Mutations in a minibinder against a glycosyltransferase-like domain

The target was a glycosyltransferase subfamily 4-like N-terminal domain-containing protein from Candidatus Amesbacteria, possibly a single domain of it.

Target sequence: MKVICIDARFWGIGDTGIGRYTENLIDNLPTANNIRLILLVSAKAVTEPKLEKFEKYVIYNHPYSIASFIETHLALFKIKPDLFHATNLSVPVLWPGKIVVTIHDLIKHYSRGLANTTRHPAVYWLKYLEYLILVRLAIFRAAHIIVPANYWKDILIGKYKLDPQKVSVTYEGVFNLRG

Starting binder sequence: MRRLSLSEARNRYFRVFFRTIYDDDDNDDDKEEKMEQSLFIIDYAYAHPDNPSQDELDRAYREYKRRRQ

Computed backbone of the complex, before any changes:
């Protein structure tokens, strides 16, 4: 029996791209006992009726915090899954197992200096550098990369000169479901 | 511009997972069989939400393989 751990900490943050992706992904998971699925969830989500049927592991610290980064590594060393699906760029790069990462978009590559909440140029550029580092860490650490659209697949492969076989598109155009 | 059904899309998602999990297997025939069986279990789970026994799964998989020869 294979153990698959999925990062669902953004479940319930429905007005974000990662939140919407996570909710739709979880809504379409099987519940069979023959595949063990473990969801990383926030403390708020642990009592949600839609998540009751899933095996859950709670991550208490806010996503993207240093504490959450450490807590996520500790969780994976305890769970020891055969695969971890990172649904965001905060990839637990120091855990030695197999990671599949979803990179939702590269909008920050194309919107430099546009419409952001930081007005000081030095702070903006430091956060942009942080973003670039996170993307590179995710790409080099992950065994496979998921993108939700072919548009971003082509850009990612071209920009980072990736093997096309390392990048897959999943669920493009599907999550507005027909029932 | 073909659109995928939900079942086709979820198969692509789990195919990524099982390809990644089995990448280290010793030979390609074992890897392909493990992939096929794992994907079959996922599809069967969606059609049978009553959590079928391992014996039921084994029988169903053998019948599936027989039909595809």
């Amino acid at each position: 029996m294979k153990v698959i751990c999925i990062d669902a900490r953004f479940w319930g943050i429905g007005d974000t791209g990662i939140g919407r992706y996570t909710e739709n992904l979880i809504d379409n998971l099987p519940t069979a006992n023959n595949i063990r699925l473990i969801l990383l969830v926030s403390a708020k989500a642990v009592t949600e009726p839609k998540l009751e049927k899933f095996e859950k592991y709670v991550i208490y610290n806010h996503p993207y915090s240093i504490a959450s980064f450490i807590e996520t590594h500790l969780a994976l060393f305890k769970i020891k899954p055969d695969l971890f699906h990172a649904t965001n760029l905060s990839v637990p790069v120091l855990w030695p197992g197999k990671i599949v990462v979803t990179i939702h978009d590269l909008i920050k590559h194309y919107s430099r200096g546009l419409a952001n909440t930081t007005r000081h140029p030095a702070v903006y550029w430091l956060k942009y550098l942080e973003y670039l580092i996170l993307v590179r860490l995710a790409i080099f650490r992950a065994a496979h990369i998921i993108v939700p659209a072919n548009y971003w697949k082509d850009i990612l492969i071209g920009k980072y000169k990736l093997d096309p076989q390392k990048v897959s598109v999943t669920y493009e155009g599907v999550f507005n479901l027909r029932g | 511009m073909r659109r995928l059904s939900l079942s086709e899309a979820r198969n692509r998602y789990f195919r990524v997972f099982f390809r990644t999990i089995y990448d280290d297997d010793d030979n390609d025939d074992d890897k392909e069989e493990k992939m096929e069986q794992s994907l079959f279990i996922i599809d069967y789970a969606y059609a049978h939400p009553d959590n079928p026994s391992q014996d039921e799964l084994d029988r169903a998989y053998r019948e599936y393989k027989r039909r595809r020869q």

All structures and binding effects here are model predictions, and experiments might show otherwise.

Trial 1 made T20→Q and L57→Q in the starting binder, and the pair was predicted to be very harmful. Binder T20, in the first helix, had lain against target L83, K98 and V100, while L57, in the third helix, had touched target N34. The variant could not be placed reliably on the target. A long, polar glutamine may have fitted poorly beside L83 and V100, but either mutation could have been responsible.

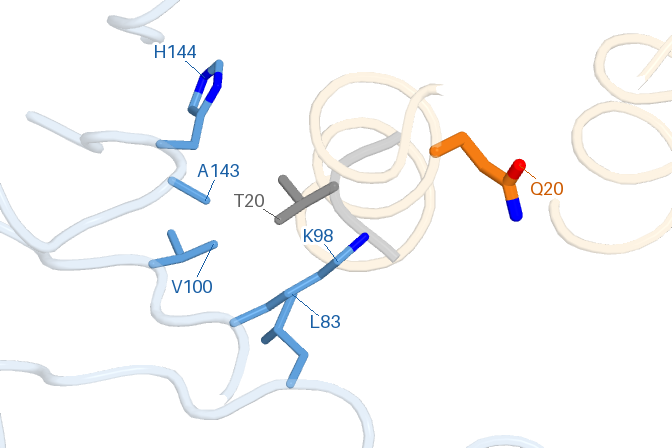
T20→Q laid onto the earlier pose near target L83, K98 and V100, with the old side chain gray, the new one orange and target residues blue. The close-ups each come from a single predicted structure, whose polar contacts are dashed; some don't hold up in repeat predictions, and the text doesn't count them.

Trial 2 combined L6→P, A9→Q, R10→Q and V16→I, all in the first helix, and was predicted to be strongly harmful. Binder P6 lost the leucine's contacts with target N28 and V174, and Q9 only grazed target Y171. Binder Q10 moved from Y171 to target N28 and P30, while I16 exchanged target V100 for S168. This end of the helix appeared to have loosened, although no one mutation could be blamed.

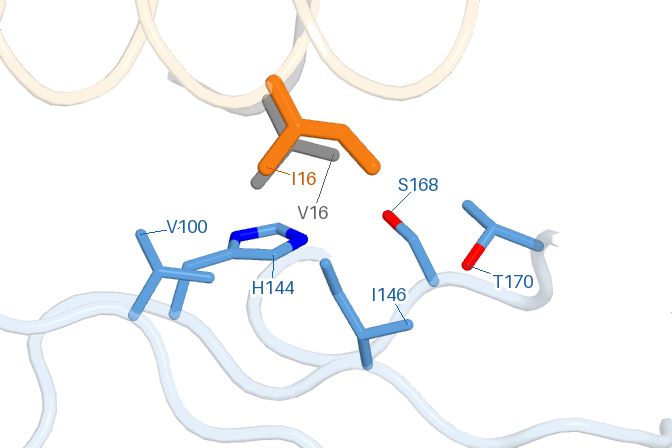
V16→I beside target V100, H144, I146 and S168.

In trial 3, R12→K, Y13→F, F17→T and P52→I together were predicted to be harmful. Without a hydroxyl, binder F13 could not hydrogen-bond to target H85, and it also left T170 and Y171. The small, polar T17 kept target I4 and L83 but no longer reached H85 or V100. New hydrogen bonds from binder K12 to the backbone of target V169, and from the I52 backbone to target N33, apparently did not compensate.

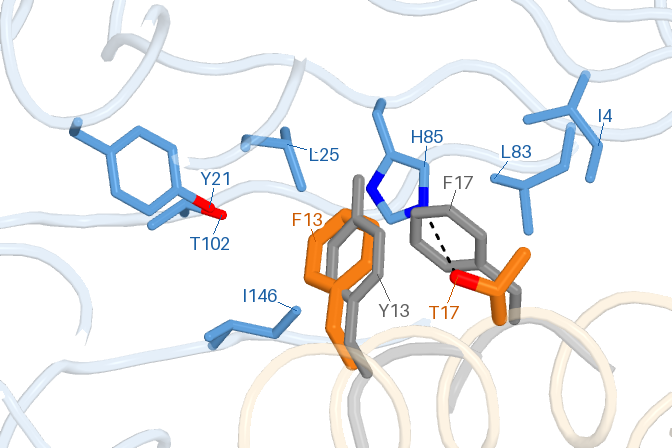
Y13→F and F17→T among target I4, L25, L83, H85 and I146.

Trial 4 paired R10→K with D24→E, and the predicted effect was harmful. Binder K10 left target Y171 and hydrogen-bonded to N28. In the loop after the first helix, binder D24 had formed a salt bridge with target K98, but E24 made no lasting contact. Both mutations preserved charge, which suggested that side-chain length and shape also mattered.

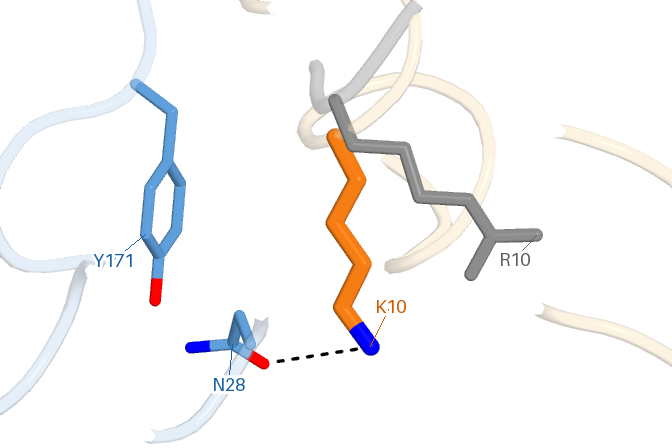
R10→K with target N28 and Y171.

Trial 5 introduced V16→I, F17→H, T20→P and A45→Q, a set predicted to be severely harmful. No dependable binding position emerged. Binder V16, F17 and T20 had covered a largely nonpolar target surface around L83, V100 and I146, and A45 had touched target A32. Histidine added polarity to the first group, and proline may have distorted the helix, but neither explanation was tested alone.

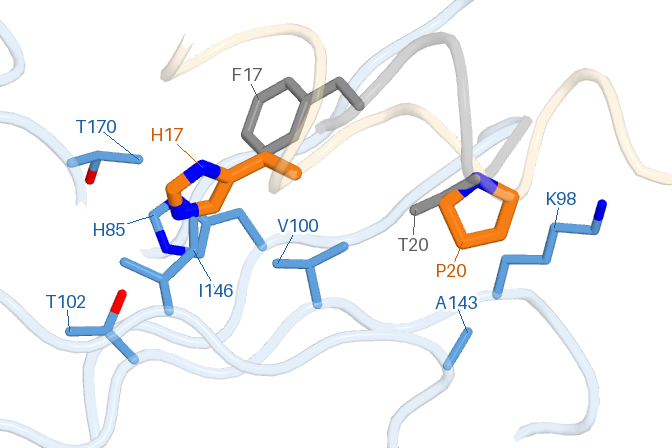
F17→H and T20→P laid onto the earlier pose near target H85, K98 and V100.

For I21→K with I41→M, in trial 6, the prediction was very harmful. Binder I21 had nestled among target K2, I4, D82 and L83, and I41, in the second helix, had rested on target I35. The variant's placement was too uncertain to assign contacts. Lysine plausibly clashed with a site made of nonpolar side chains and flanked by the positive target residues K2 and K98.

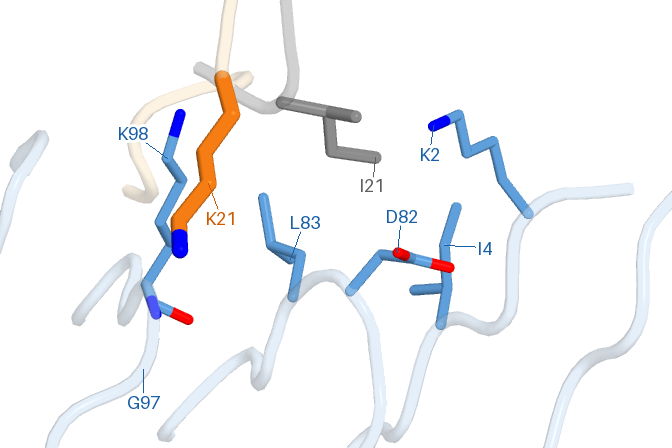
I21→K laid onto the earlier pose near target K2, I4, D82, L83 and K98.

Trial 7 tested I21→V and L57→M, which were predicted to be harmful. Binder V21 retained target K2 and L83 and the backbone hydrogen bond to K98, but fell short of I4 and D82. Binder M57 shifted from target N34 to N33. Valine, one carbon smaller than isoleucine, may have left the site underfilled.

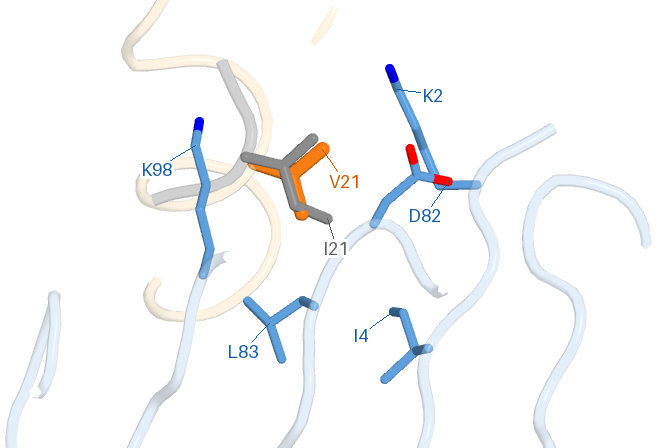
I21→V among target K2, I4, D82, L83 and K98.

Trial 8 applied L6→P, F14→M, T20→V and A45→H to the starting design, and the combination was predicted to be helpful. Binder V20, with a methyl in place of threonine's hydroxyl, kept the old contacts and added target A143 and H144. Binder M14 reached target I35 as well as P30, and H45 hydrogen-bonded to the backbone of target N33. P6 again had no stable contact. The binder also shifted: its S38 backbone bonded to target N34, R10 moved to target P30, and Y13 switched its hydrogen bond from target H85 to target Y21. The gain could not be assigned to one mutation, and all four were carried forward as the best design so far.

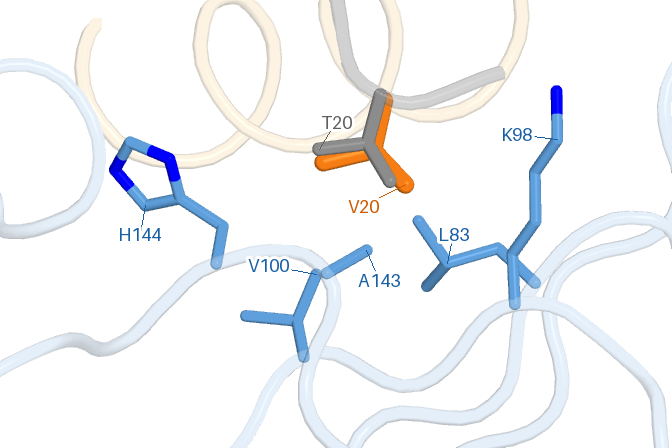
T20→V against target L83, K98, V100, A143 and H144.

Trial 9 added A9→G and Y13→F, which were predicted to be harmless, leaving the design about level with the best design so far. Binder A9 had no lasting contact to lose in the shifted pose. Binder F13 gave up the hydrogen bond to target Y21 but still lay against Y21, L25, I146 and T170, and also touched H85. The hydroxyl therefore seemed dispensable here. Neither mutation was kept.

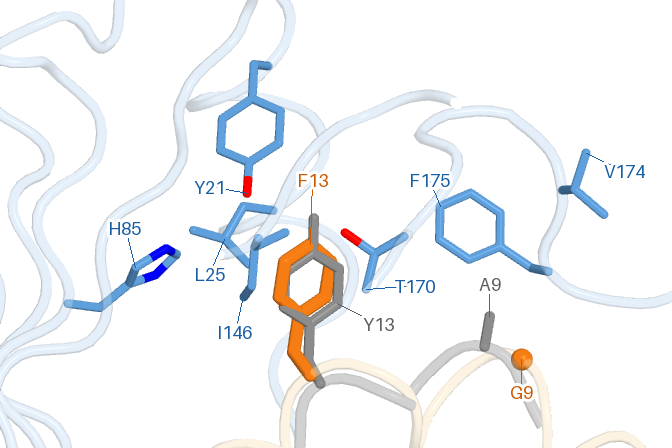
Y13→F and A9→G near target Y21, L25, H85, I146 and F175.

Trial 10 brought together L4→F, Y13→F, D24→R and I41→M, with a harmful predicted result. Binder F4 gained contacts with target V169, T170 and E172, F13 stayed well packed without its hydrogen bond, and M41 still met target N34. Binder R24, however, lost the salt bridge to target K98. Since Y13→F had been tolerated in trial 9, this charge reversal beside a lysine was a likelier cause.

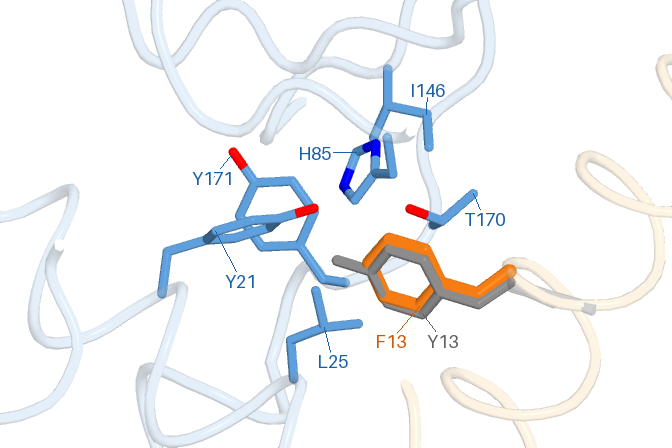
Y13→F among target Y21, L25, I146, T170 and Y171.

The mutations of trial 11, R10→Q, D23→Y, I41→M and L57→W, were predicted to be highly harmful. Binder Q10 spread from target P30 to N28 and L29, W57 settled against target N33, and contacts at positions 23 and 41 were unchanged. Elsewhere, binder V16, V20 and I42 lost target V100, A143 and I35, respectively. Nonpolar packing may have been traded for less useful surface contact, though this hardly explained so large a decline.

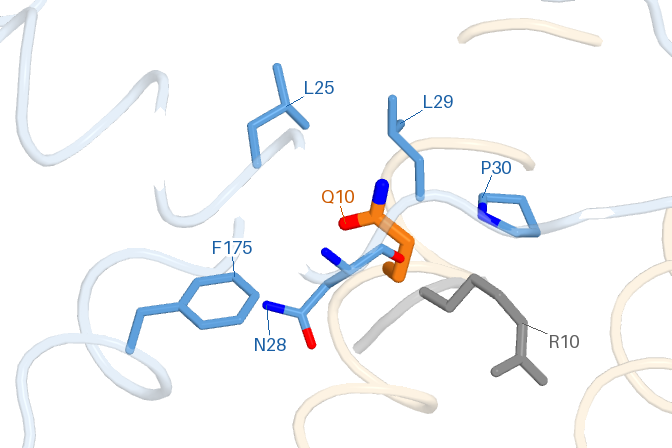
R10→Q beside target N28, L29 and P30.

Trial 12 made F18→Y and I41→V, and these were predicted to be harmful. Binder Y18 stayed on target I35 and gained a hydrogen bond to N34, which V41 also still touched. Binder I42, however, lost target I35. A hydrogen bond to an exposed asparagine competes with water and may have been worth less than the lost packing.

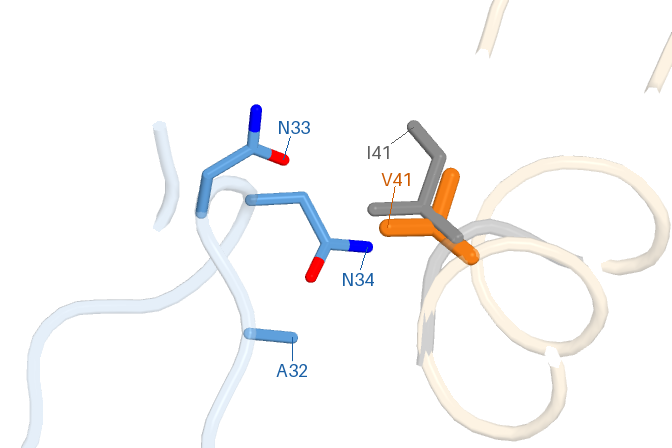
I41→V beside target A32, N33 and N34.

In trial 13, F17→L and D23→S were predicted to be helpful. Binder L17 held target I4 and L83 while withdrawing from H85 and V100, and binder Y13 returned its hydrogen bond from target Y21 to H85. S23, like the aspartate, only brushed target K98. Leucine may have left more room around H85 while remaining larger and more nonpolar than the threonine of trial 3, although its effect was not isolated. Both mutations were retained in the best design so far.

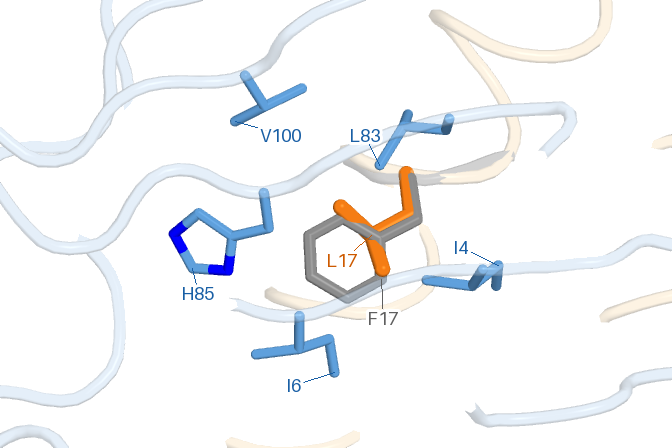
F17→L near target I4, L83, H85 and V100.

Trial 14 combined A9→S, Y13→L, S38→T and L57→F, and was predicted to be very harmful. Binder L13 touched only target H85 and T170, losing L25, I146, Y171 and the hydrogen bond. Binder S9 bonded to the backbone of target T170 and T38 to target N34, but F57 made no steady contact and H45 came away from target N33. Given that phenylalanine had been tolerated at position 13, loss of the aromatic ring probably contributed.

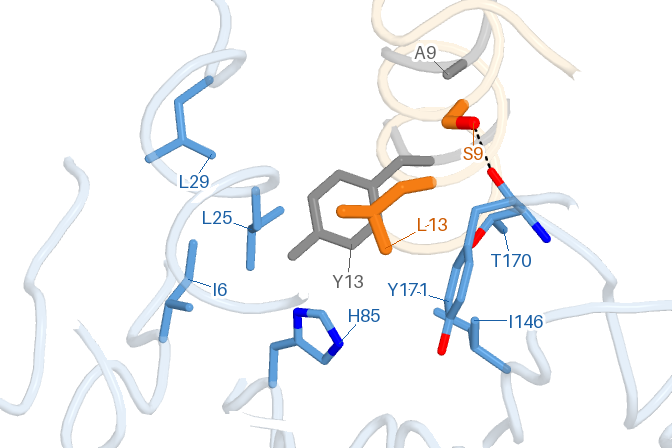
Y13→L and A9→S near target L25, H85, I146, T170 and Y171.

I21→E and Y22→M, in trial 15, were predicted to be harmful. Binder E21 formed a salt bridge with target K2, but lost I4 and L83 and sat near the like-charged D82. Binder M22 no longer leaned on target K2. Together with the lysine and valine variants, this suggested that position 21 needed nonpolar bulk more than either charge.

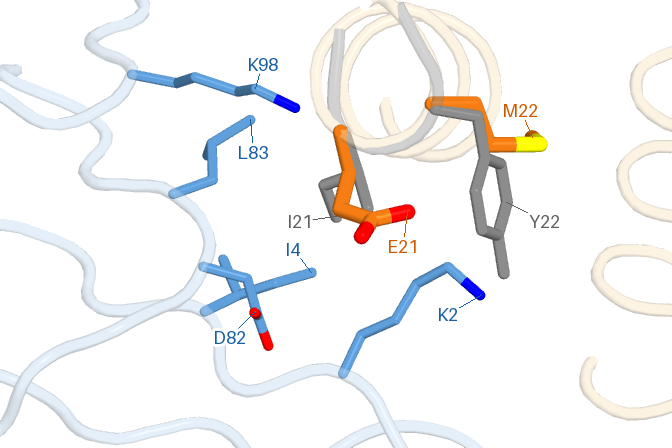
I21→E and Y22→M near target K2, I4, D82 and L83.

Trial 16 introduced V20→S and L57→I, and the pair was predicted to be harmless, with no clear gain or loss. Binder S20 gave up valine's packing on target L83, K98, V100, A143 and H144, yet kept the backbone hydrogen bond to K98. Binder I57, like leucine, scarcely reached target N33. Valine's packing thus appeared not to be essential. Neither mutation was carried forward.

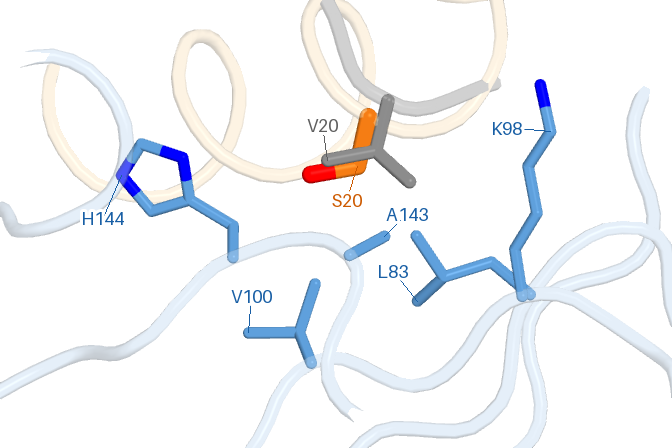
V20→S facing target L83, K98, V100, A143 and H144.

Trial 17 paired V20→S with I41→H, which was predicted to be harmful. Binder H41 still touched target N34, but nearby I42 lost target I35 and Q54 lost its hydrogen bond to target N33. Binder S20 only skimmed its site, and the backbone bonds from binder positions 20 and 21 to target K98 disappeared, though S23 gained a hydrogen bond to it. Comparison with trial 16 pointed to histidine, either alone or together with serine.

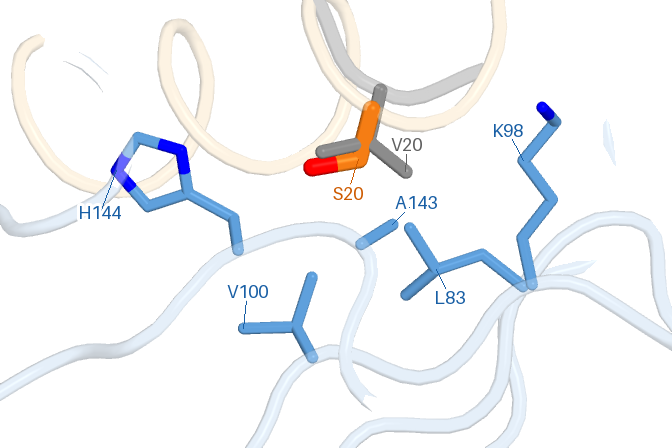
V20→S near target L83, K98, V100, A143 and H144.

Trial 18 tested V16→I, F18→L, D24→N and I41→V, and the prediction was harmful. Binder I16 added target S168 and V41 stayed on target N34. However, binder L18 barely reached target I35, and the neutral N24 could not form a salt bridge with target K98. These two losses offered the simplest explanation.

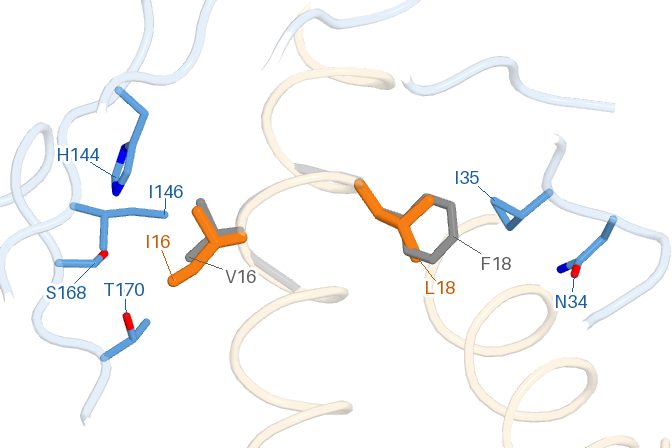
V16→I and F18→L near target I35, H144, I146 and S168.

The best design overall was that of trial 13, carrying L6→P, F14→M, F17→L, T20→V, D23→S and A45→H. It was predicted to bind better than the starting design, and its interface was modelled with confidence.

Final binder sequence: MRRLSPSEARNRYMRVLFRVIYSDDDNDDDKEEKMEQSLFIIDYHYAHPDNPSQDELDRAYREYKRRRQ

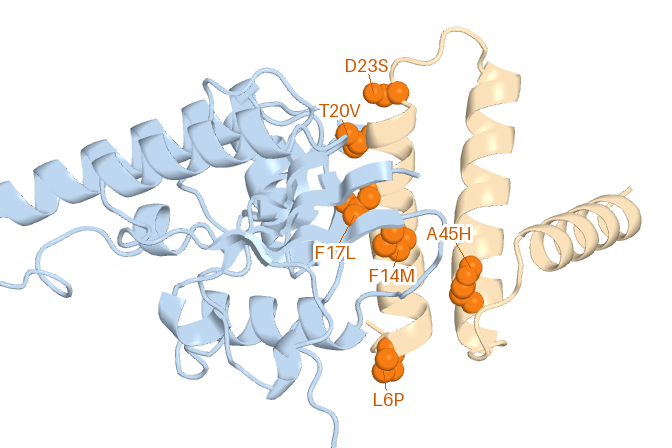
The final complex, with the target pale blue, the binder pale orange and side chains that differ from the start as orange spheres.

Overall, the predictions favored a first helix that laid nonpolar side chains across the target's strands, although mutations always came in groups and each preference remained an inference. Binder position 13 called for an aromatic ring against target L25, H85 and I146, with the hydroxyl optional. Valine suited position 16 on target H144 and I146, leucine position 17 on target I4 and L83, and phenylalanine position 18 on target I35. Position 20 accepted a compact residue, valine or in one setting serine, while position 21 preferred isoleucine against target K2, I4 and L83. Target K98 anchored this end through bonds to the binder backbone and a salt bridge with binder D24. In the second helix, binder I41, I42 and H45 held the target segment from P30 to I35.

The predictions argued against threonine or histidine at binder position 17, glutamine or proline at 20, a charged or smaller residue at 21, and loss of the ring at 13. Every variant that replaced binder R10, V16, F18, D24 or I41 also fared worse. Added hydrogen bonds or salt bridges generally did not make up for lost nonpolar packing.